A binder for this site on the bacterial 30S ribosomal protein S5 alanine N-acetyltransferase has to cover nonpolar side chains while accommodating the acidic residues around them. Shielding leucines and aromatic rings from water is generally favorable, but burying a carboxylate without a partner is costly.

Target sequence: MDRVLLAPPQPEDYRQWADLRRESRAFLEPWEPVWPNDALSRAGFVRRISYQCQEWNADRSYHLMIWRTEDAALLGGIAMTNIRRGVAQAGMVGYWLGQQFTGQGYMAEALAAAIDFGFTDLGLNRIEAATMPHNEASRRLLMRAGFAEEGVASDYLKIAGEWQDHVLYGLPRRRWAPGGNTASIHTGDPDFI

Starting minibinder, 63 residues: MDRMEALLARLKARSGSGSKRIQAFIPLAEMFLRYRDNNKVNKFMAKQFDRYADYIERRLEAD

All structures and binding outcomes here are computed, not measured.

The binder starts with two helices on the target. From helix 2, Leu28 and Met31 meet target Trp67, Arg34 meets target Glu12, and Tyr35 covers target Pro8 and Gln10. From helix 3, Phe44 sits among target Leu6, Trp56, Leu64 and Phe117, while Gln48, Arg51 and Tyr52 gather around target Leu5. Each mutant is made from the working design, the best so far, and compared with it.

The first mutant has lysine in place of Ala24, tyrosine in place of Gln48 and isoleucine in place of Tyr52, and its predicted binding is far weaker. Gln48 and Tyr52 originally hydrogen-bond to the target backbone at Leu6 and Thr69, respectively. Losing those bonds may matter, but the mutant cannot be placed reliably enough to tell.

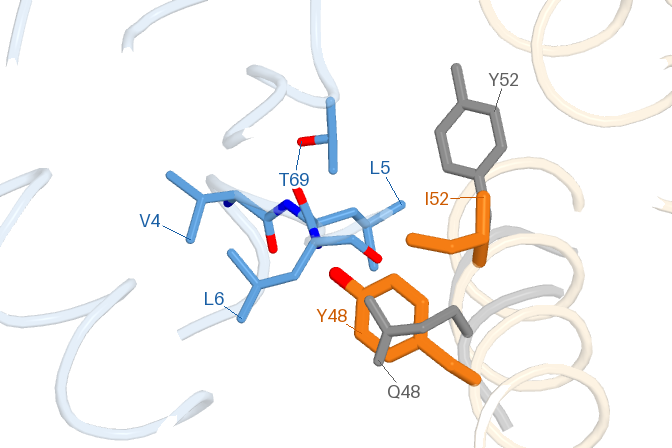
Tyrosine at 48 and isoleucine at 52, overlaid on the earlier pose near target Leu5, Leu6 and Thr69, with old side chains gray, new ones orange and target residues blue. Each close-up shows one of several predicted models, with close polar atoms joined by dashes; the description keeps to bonds found in a majority of the models.

Tryptophan in place of Leu28 with valine in place of Phe32: a large predicted impairment. Position 28 leaves target Trp67 and Ala72 for Leu5, which the shorter residue at 32 no longer reaches. Binder Met31 also loses its backbone hydrogen bond to target Gln10, suggesting that helix 2 sits less well.

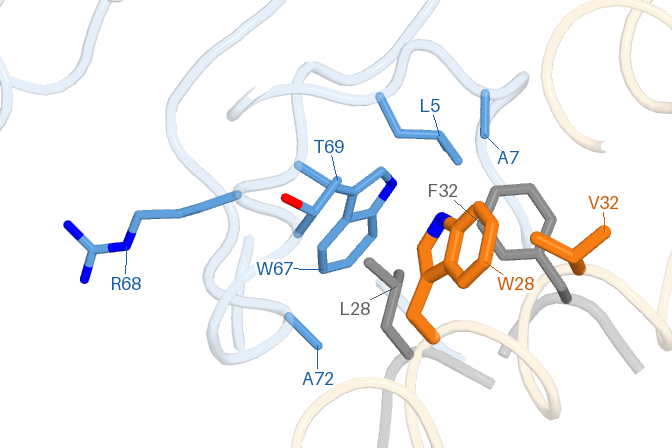
Tryptophan at 28 and valine at 32, with target Leu5, Trp67 and Ala72.

Arginine in place of Phe44 with leucine in place of Arg51 strongly disfavors binding in the model. No dependable structure emerges. A plausible cost is putting a charge where the phenyl ring lies among nonpolar target side chains, though the mutation at 51 may contribute.

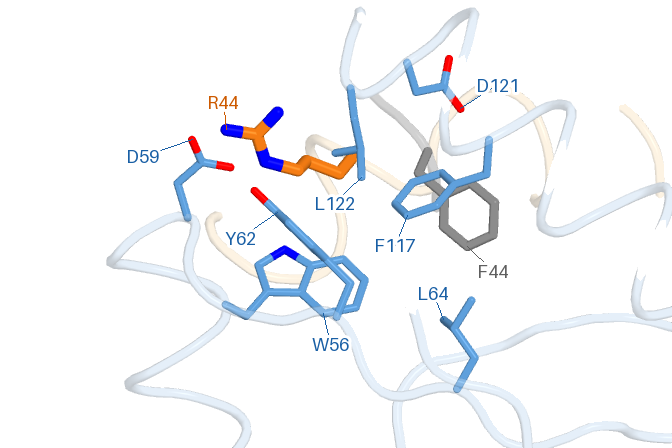
Arginine at 44, with target Trp56, Leu64 and Phe117.

With glycine in place of Asn39, arginine in place of Lys47 and lysine in place of Arg51, computed binding is weaker than the working design's. Arg47 keeps the salt bridge to target Asp121, and Lys51 trades packing against target Leu5 for a bridge to Asp2. That may not offset binder Leu28 leaving target Trp67 and binder Met31 losing its hydrogen bond.

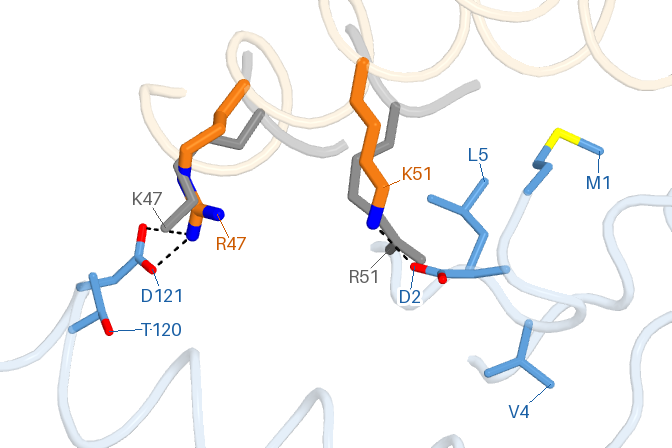
Lysine at 51 and arginine at 47, with target Asp2, Leu5 and Asp121.

Valine in place of Ala24, isoleucine in place of Leu28 and histidine in place of Asn39: a large expected loss. Val24 gains contact with target Asp71, but Ile28 holds only target Ala72, giving up Trp67, and His39 finds no lasting partner. Branching close to the backbone may fit this helix poorly.

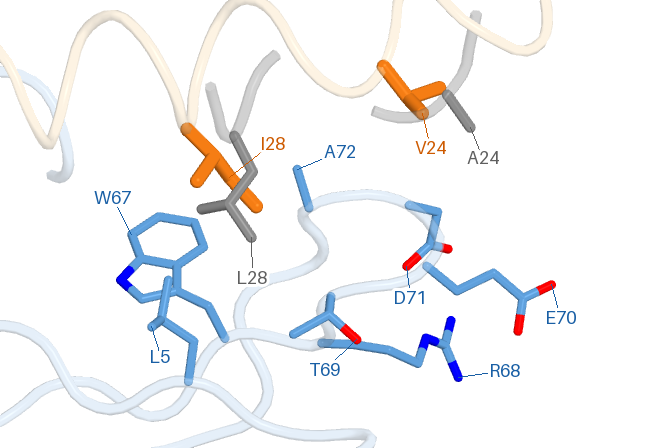
Isoleucine at 28 and valine at 24, with target Trp67, Asp71 and Ala72.

Leucine in place of Phe44 with arginine in place of Gln48 is predicted to weigh heavily against binding. The new contacts are uncertain. Leucine offers less surface than the ring, and arginine may be unable to reproduce glutamine's hydrogen bond to the backbone of target Leu6.

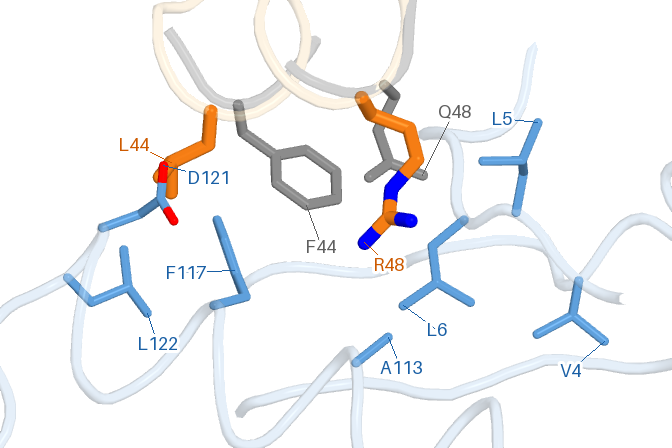
Leucine at 44 and arginine at 48, overlaid on the earlier pose near target Leu5, Leu6 and Phe117.

The mutant with asparagine in place of Phe44, histidine in place of Tyr52 and serine in place of Tyr55 is modelled as binding far more weakly. Its position on the target is unresolved. Three aromatic residues become smaller and more polar, which probably strips helix 3 of packing against target residues such as Phe117, Leu5 and Thr69.

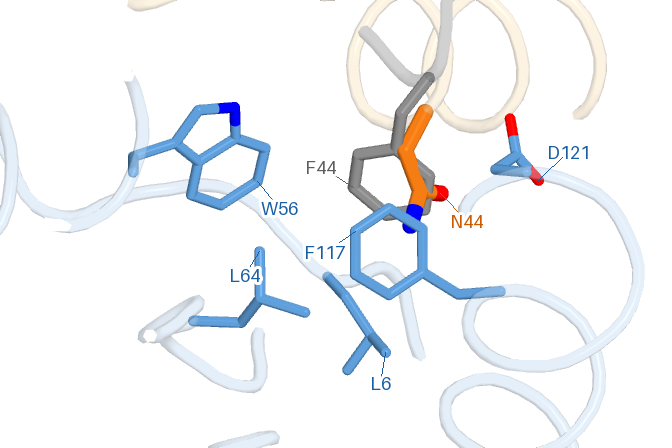
Asparagine at 44, overlaid on the earlier pose near target Leu6, Trp56, Leu64 and Phe117.

Tyrosine in place of Arg34, arginine in place of Lys43 and valine in place of Met45: a severe predicted impairment. The mutations remove a positive charge beside target Glu12 and shorten the side chain covering target Ala7 and Pro8. Either could hurt, but there is no trustworthy complex to check against.

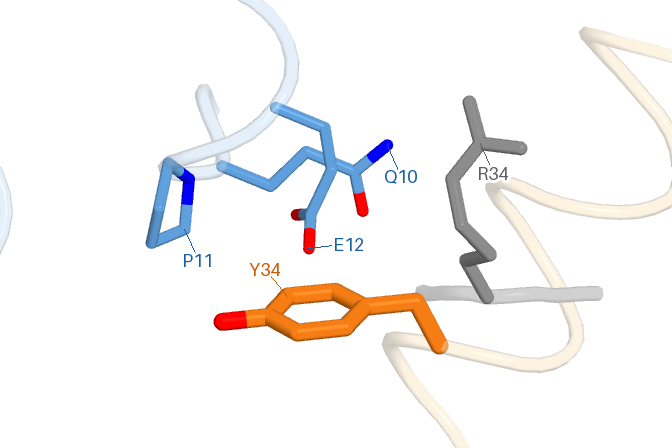
Tyrosine at 34, with target Gln10, Pro11 and Glu12.

Tyrosine in place of Asn39 with phenylalanine in place of Tyr52 strongly disfavors computed binding. Tyr39 gains packing against target Pro8, Cys53 and Trp56, while binder Phe44 loses that tryptophan. Phe52 keeps target Leu5 but lacks the hydroxyl that bonded to target Thr69. These mixed changes do not clearly explain so large a drop.

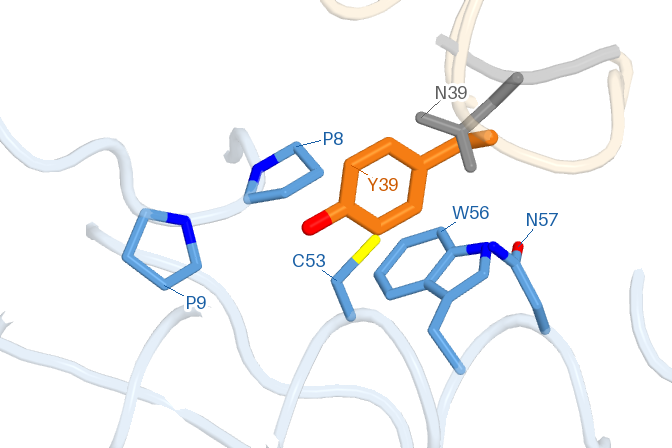
Tyrosine at 39 near target Pro8, Cys53 and Trp56, with the old binder overlaid on the new pose.

With lysine in place of Leu28 and glutamine in place of Tyr35, expected binding is far weaker. Lys28 retains target Trp67 but not Ala72, and Gln35 only grazes target Gln10, leaving Pro8. Binder Met31 loses its hold on target Trp67 and Gln10 too. This face of helix 2 seems to need nonpolar side chains.

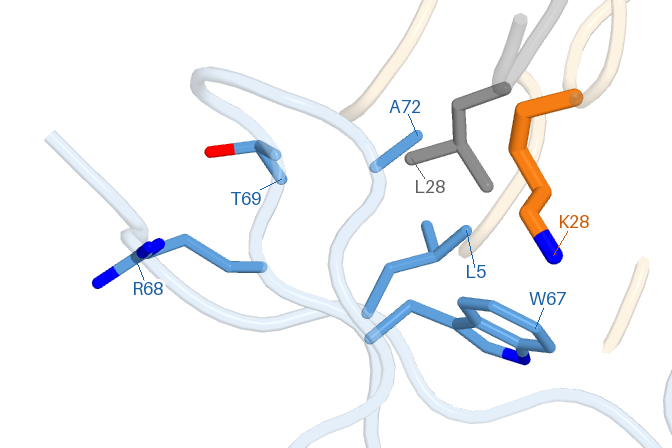
Lysine at 28, with target Trp67 and Ala72.

Alanine in place of Leu28, leucine in place of Arg51 and tryptophan in place of Tyr52: a large computed setback. The original residues cover target Trp67, Ala72, Leu5 and Thr69. Alanine may leave a gap there, but without a reliable structure or single mutants the cause stays open.

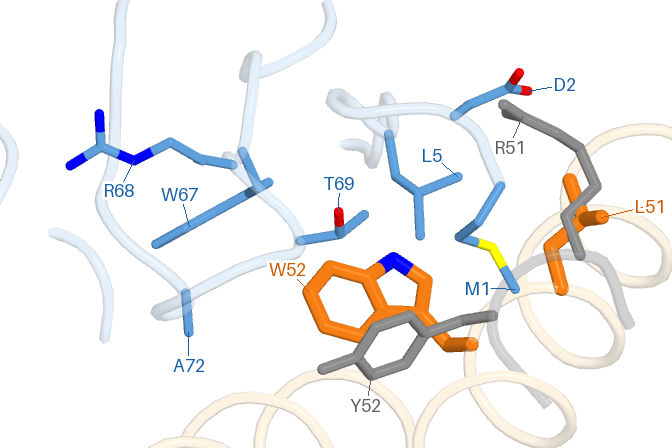
Tryptophan at 52 and leucine at 51, with target Asp2, Leu5 and Thr69.

Glutamine in place of Arg34, phenylalanine in place of Tyr55 and tryptophan in place of Arg58 sharply reduce predicted binding. Arg34 originally lies against target Glu12, and Arg58 pairs with target Asp2. Lost charge complementarity is a reasonable guess, although the mutant's placement is uncertain. The starting sequence remains the working design.

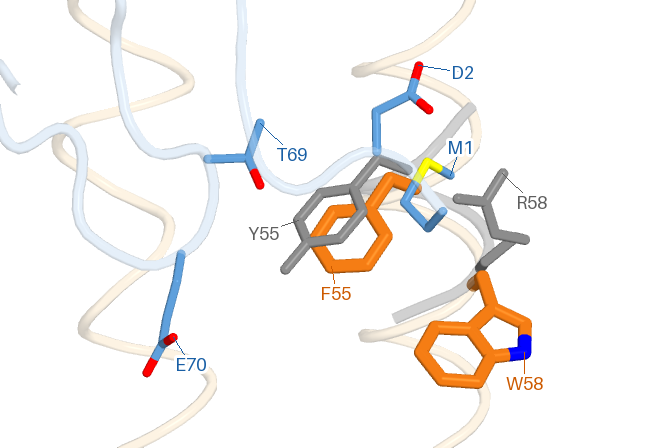
Phenylalanine at 55 and tryptophan at 58, with target Asp2 and Thr69.

The mutant with glutamine in place of Pro27, arginine in place of Lys40 and arginine in place of Lys47 is predicted to bind more strongly. Where proline only brushed target Ala72, Gln27 rests against it and hydrogen-bonds to target Gln16, and removing proline may also steady the helix. Arg47 bridges target Asp116 as well as Asp121, while Arg40 makes only glancing contact. Arg47 also appeared in an earlier, poorer mutant, so it cannot take the credit alone. All three mutations enter the working design.

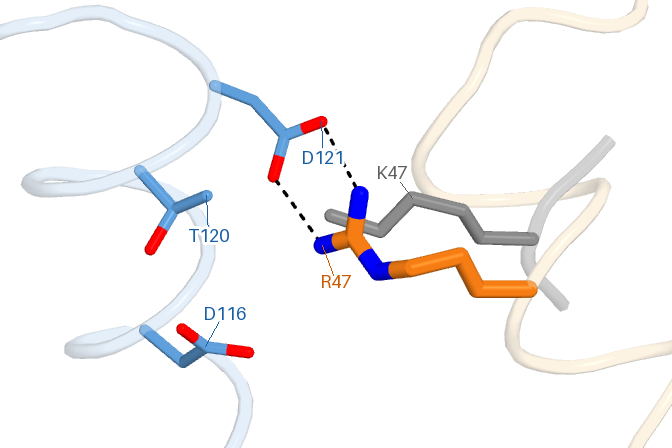
Arginine at 47, with target Asp116, Thr120 and Asp121.

Leucine in place of Met45 with tryptophan in place of Tyr52: a predicted improvement. Position 45 shifts from target Pro8 to Ala7, and position 52 keeps target Thr69 but loses Leu5. Hydrogen bonds disappear elsewhere, so the contacts do not explain the gain. Both mutations are carried forward, and tryptophan's earlier poor showing at 52 may reflect its different companions.

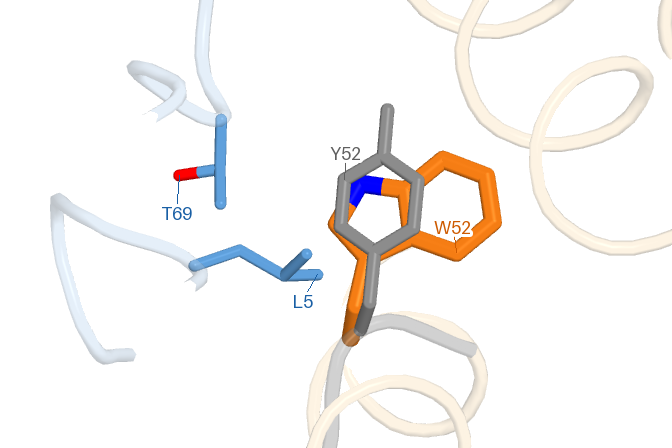
Tryptophan at 52, with target Leu5 and Thr69.

Tyrosine in place of Arg21, glutamate in place of Arg34 and arginine in place of Tyr35 strongly disfavor modelled binding. Glu34 loses contact with target Glu12, plausibly through repulsion. Arg35 still reaches target Pro8 and Gln10 but gives up target Ala7 and a hydrogen bond to the Pro8 backbone. Tyr21's new packing against target Met1 and Glu70 apparently cannot compensate, and the working design is unchanged.

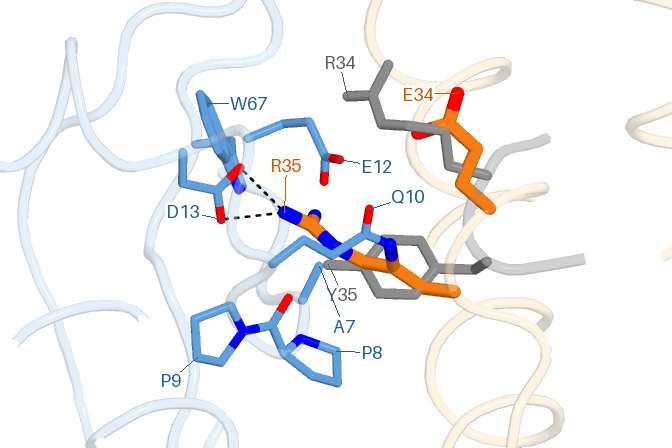
Arginine at 35 and glutamate at 34, with target Pro8, Gln10 and Glu12.

With leucine in place of Tyr35, glutamine in place of Asn38 and methionine in place of Ala53, computed binding is stronger than the working design's. Leu35 covers target Pro8 and Gln10 without tyrosine's hydrogen bond, suggesting that nonpolar packing suffices there. Gln38 only skims the target and Met53 makes no stable contact, though either could act indirectly. Binder Gln27 and Arg34 regain hydrogen bonds to target Gln16 and Gln10, respectively. All three mutations are kept.

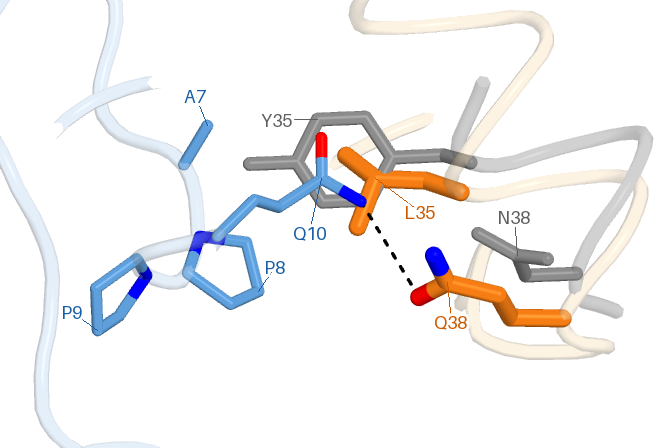
Leucine at 35 and glutamine at 38, with target Pro8 and Gln10.

This design is the best overall, with predicted binding far better than at the start: MDRMEALLARLKARSGSGSKRIQAFIQLAEMFLRLRDQNRVNKFLARQFDRWMDYIERRLEAD

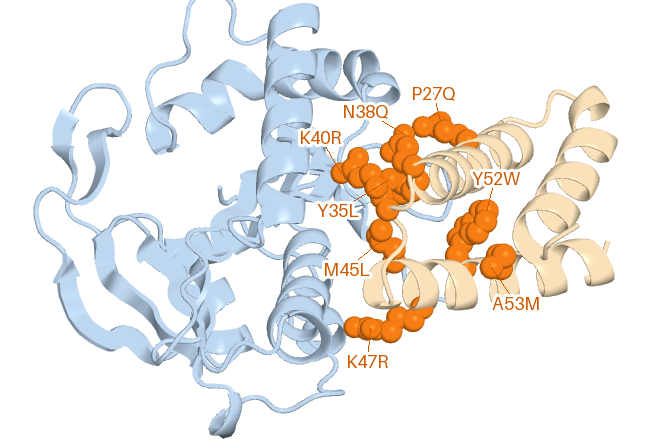
The whole final complex, with the target pale blue, the binder pale orange and side chains that differ from the start as orange spheres.

The predictions favor a nonpolar binder face bordered by positive charge, although no mutation was tested alone. In the middle, they favor Phe44 against target Leu6 and Phe117, leucines at 35 and 45 around target Pro8, Leu28 by target Ala72, Met31 on target Trp67 and Trp52 on target Thr69. Glutamines at 27 and 48 supply hydrogen bonds to target Gln16 and the Leu6 backbone. Around them, arginines meet the target's acids: 21 with Glu70, 34 with Glu12, 47 with Asp116 and Asp121, and 51 with Asp2.

The same predictions argue against a smaller or charged residue at binder position 44, glutamine or arginine at 35, and neutralizing or reversing the charge at 34. Binder Leu28, Gln48 and Arg51 also look best left alone, since every mutant that replaces one of them is predicted to bind less well.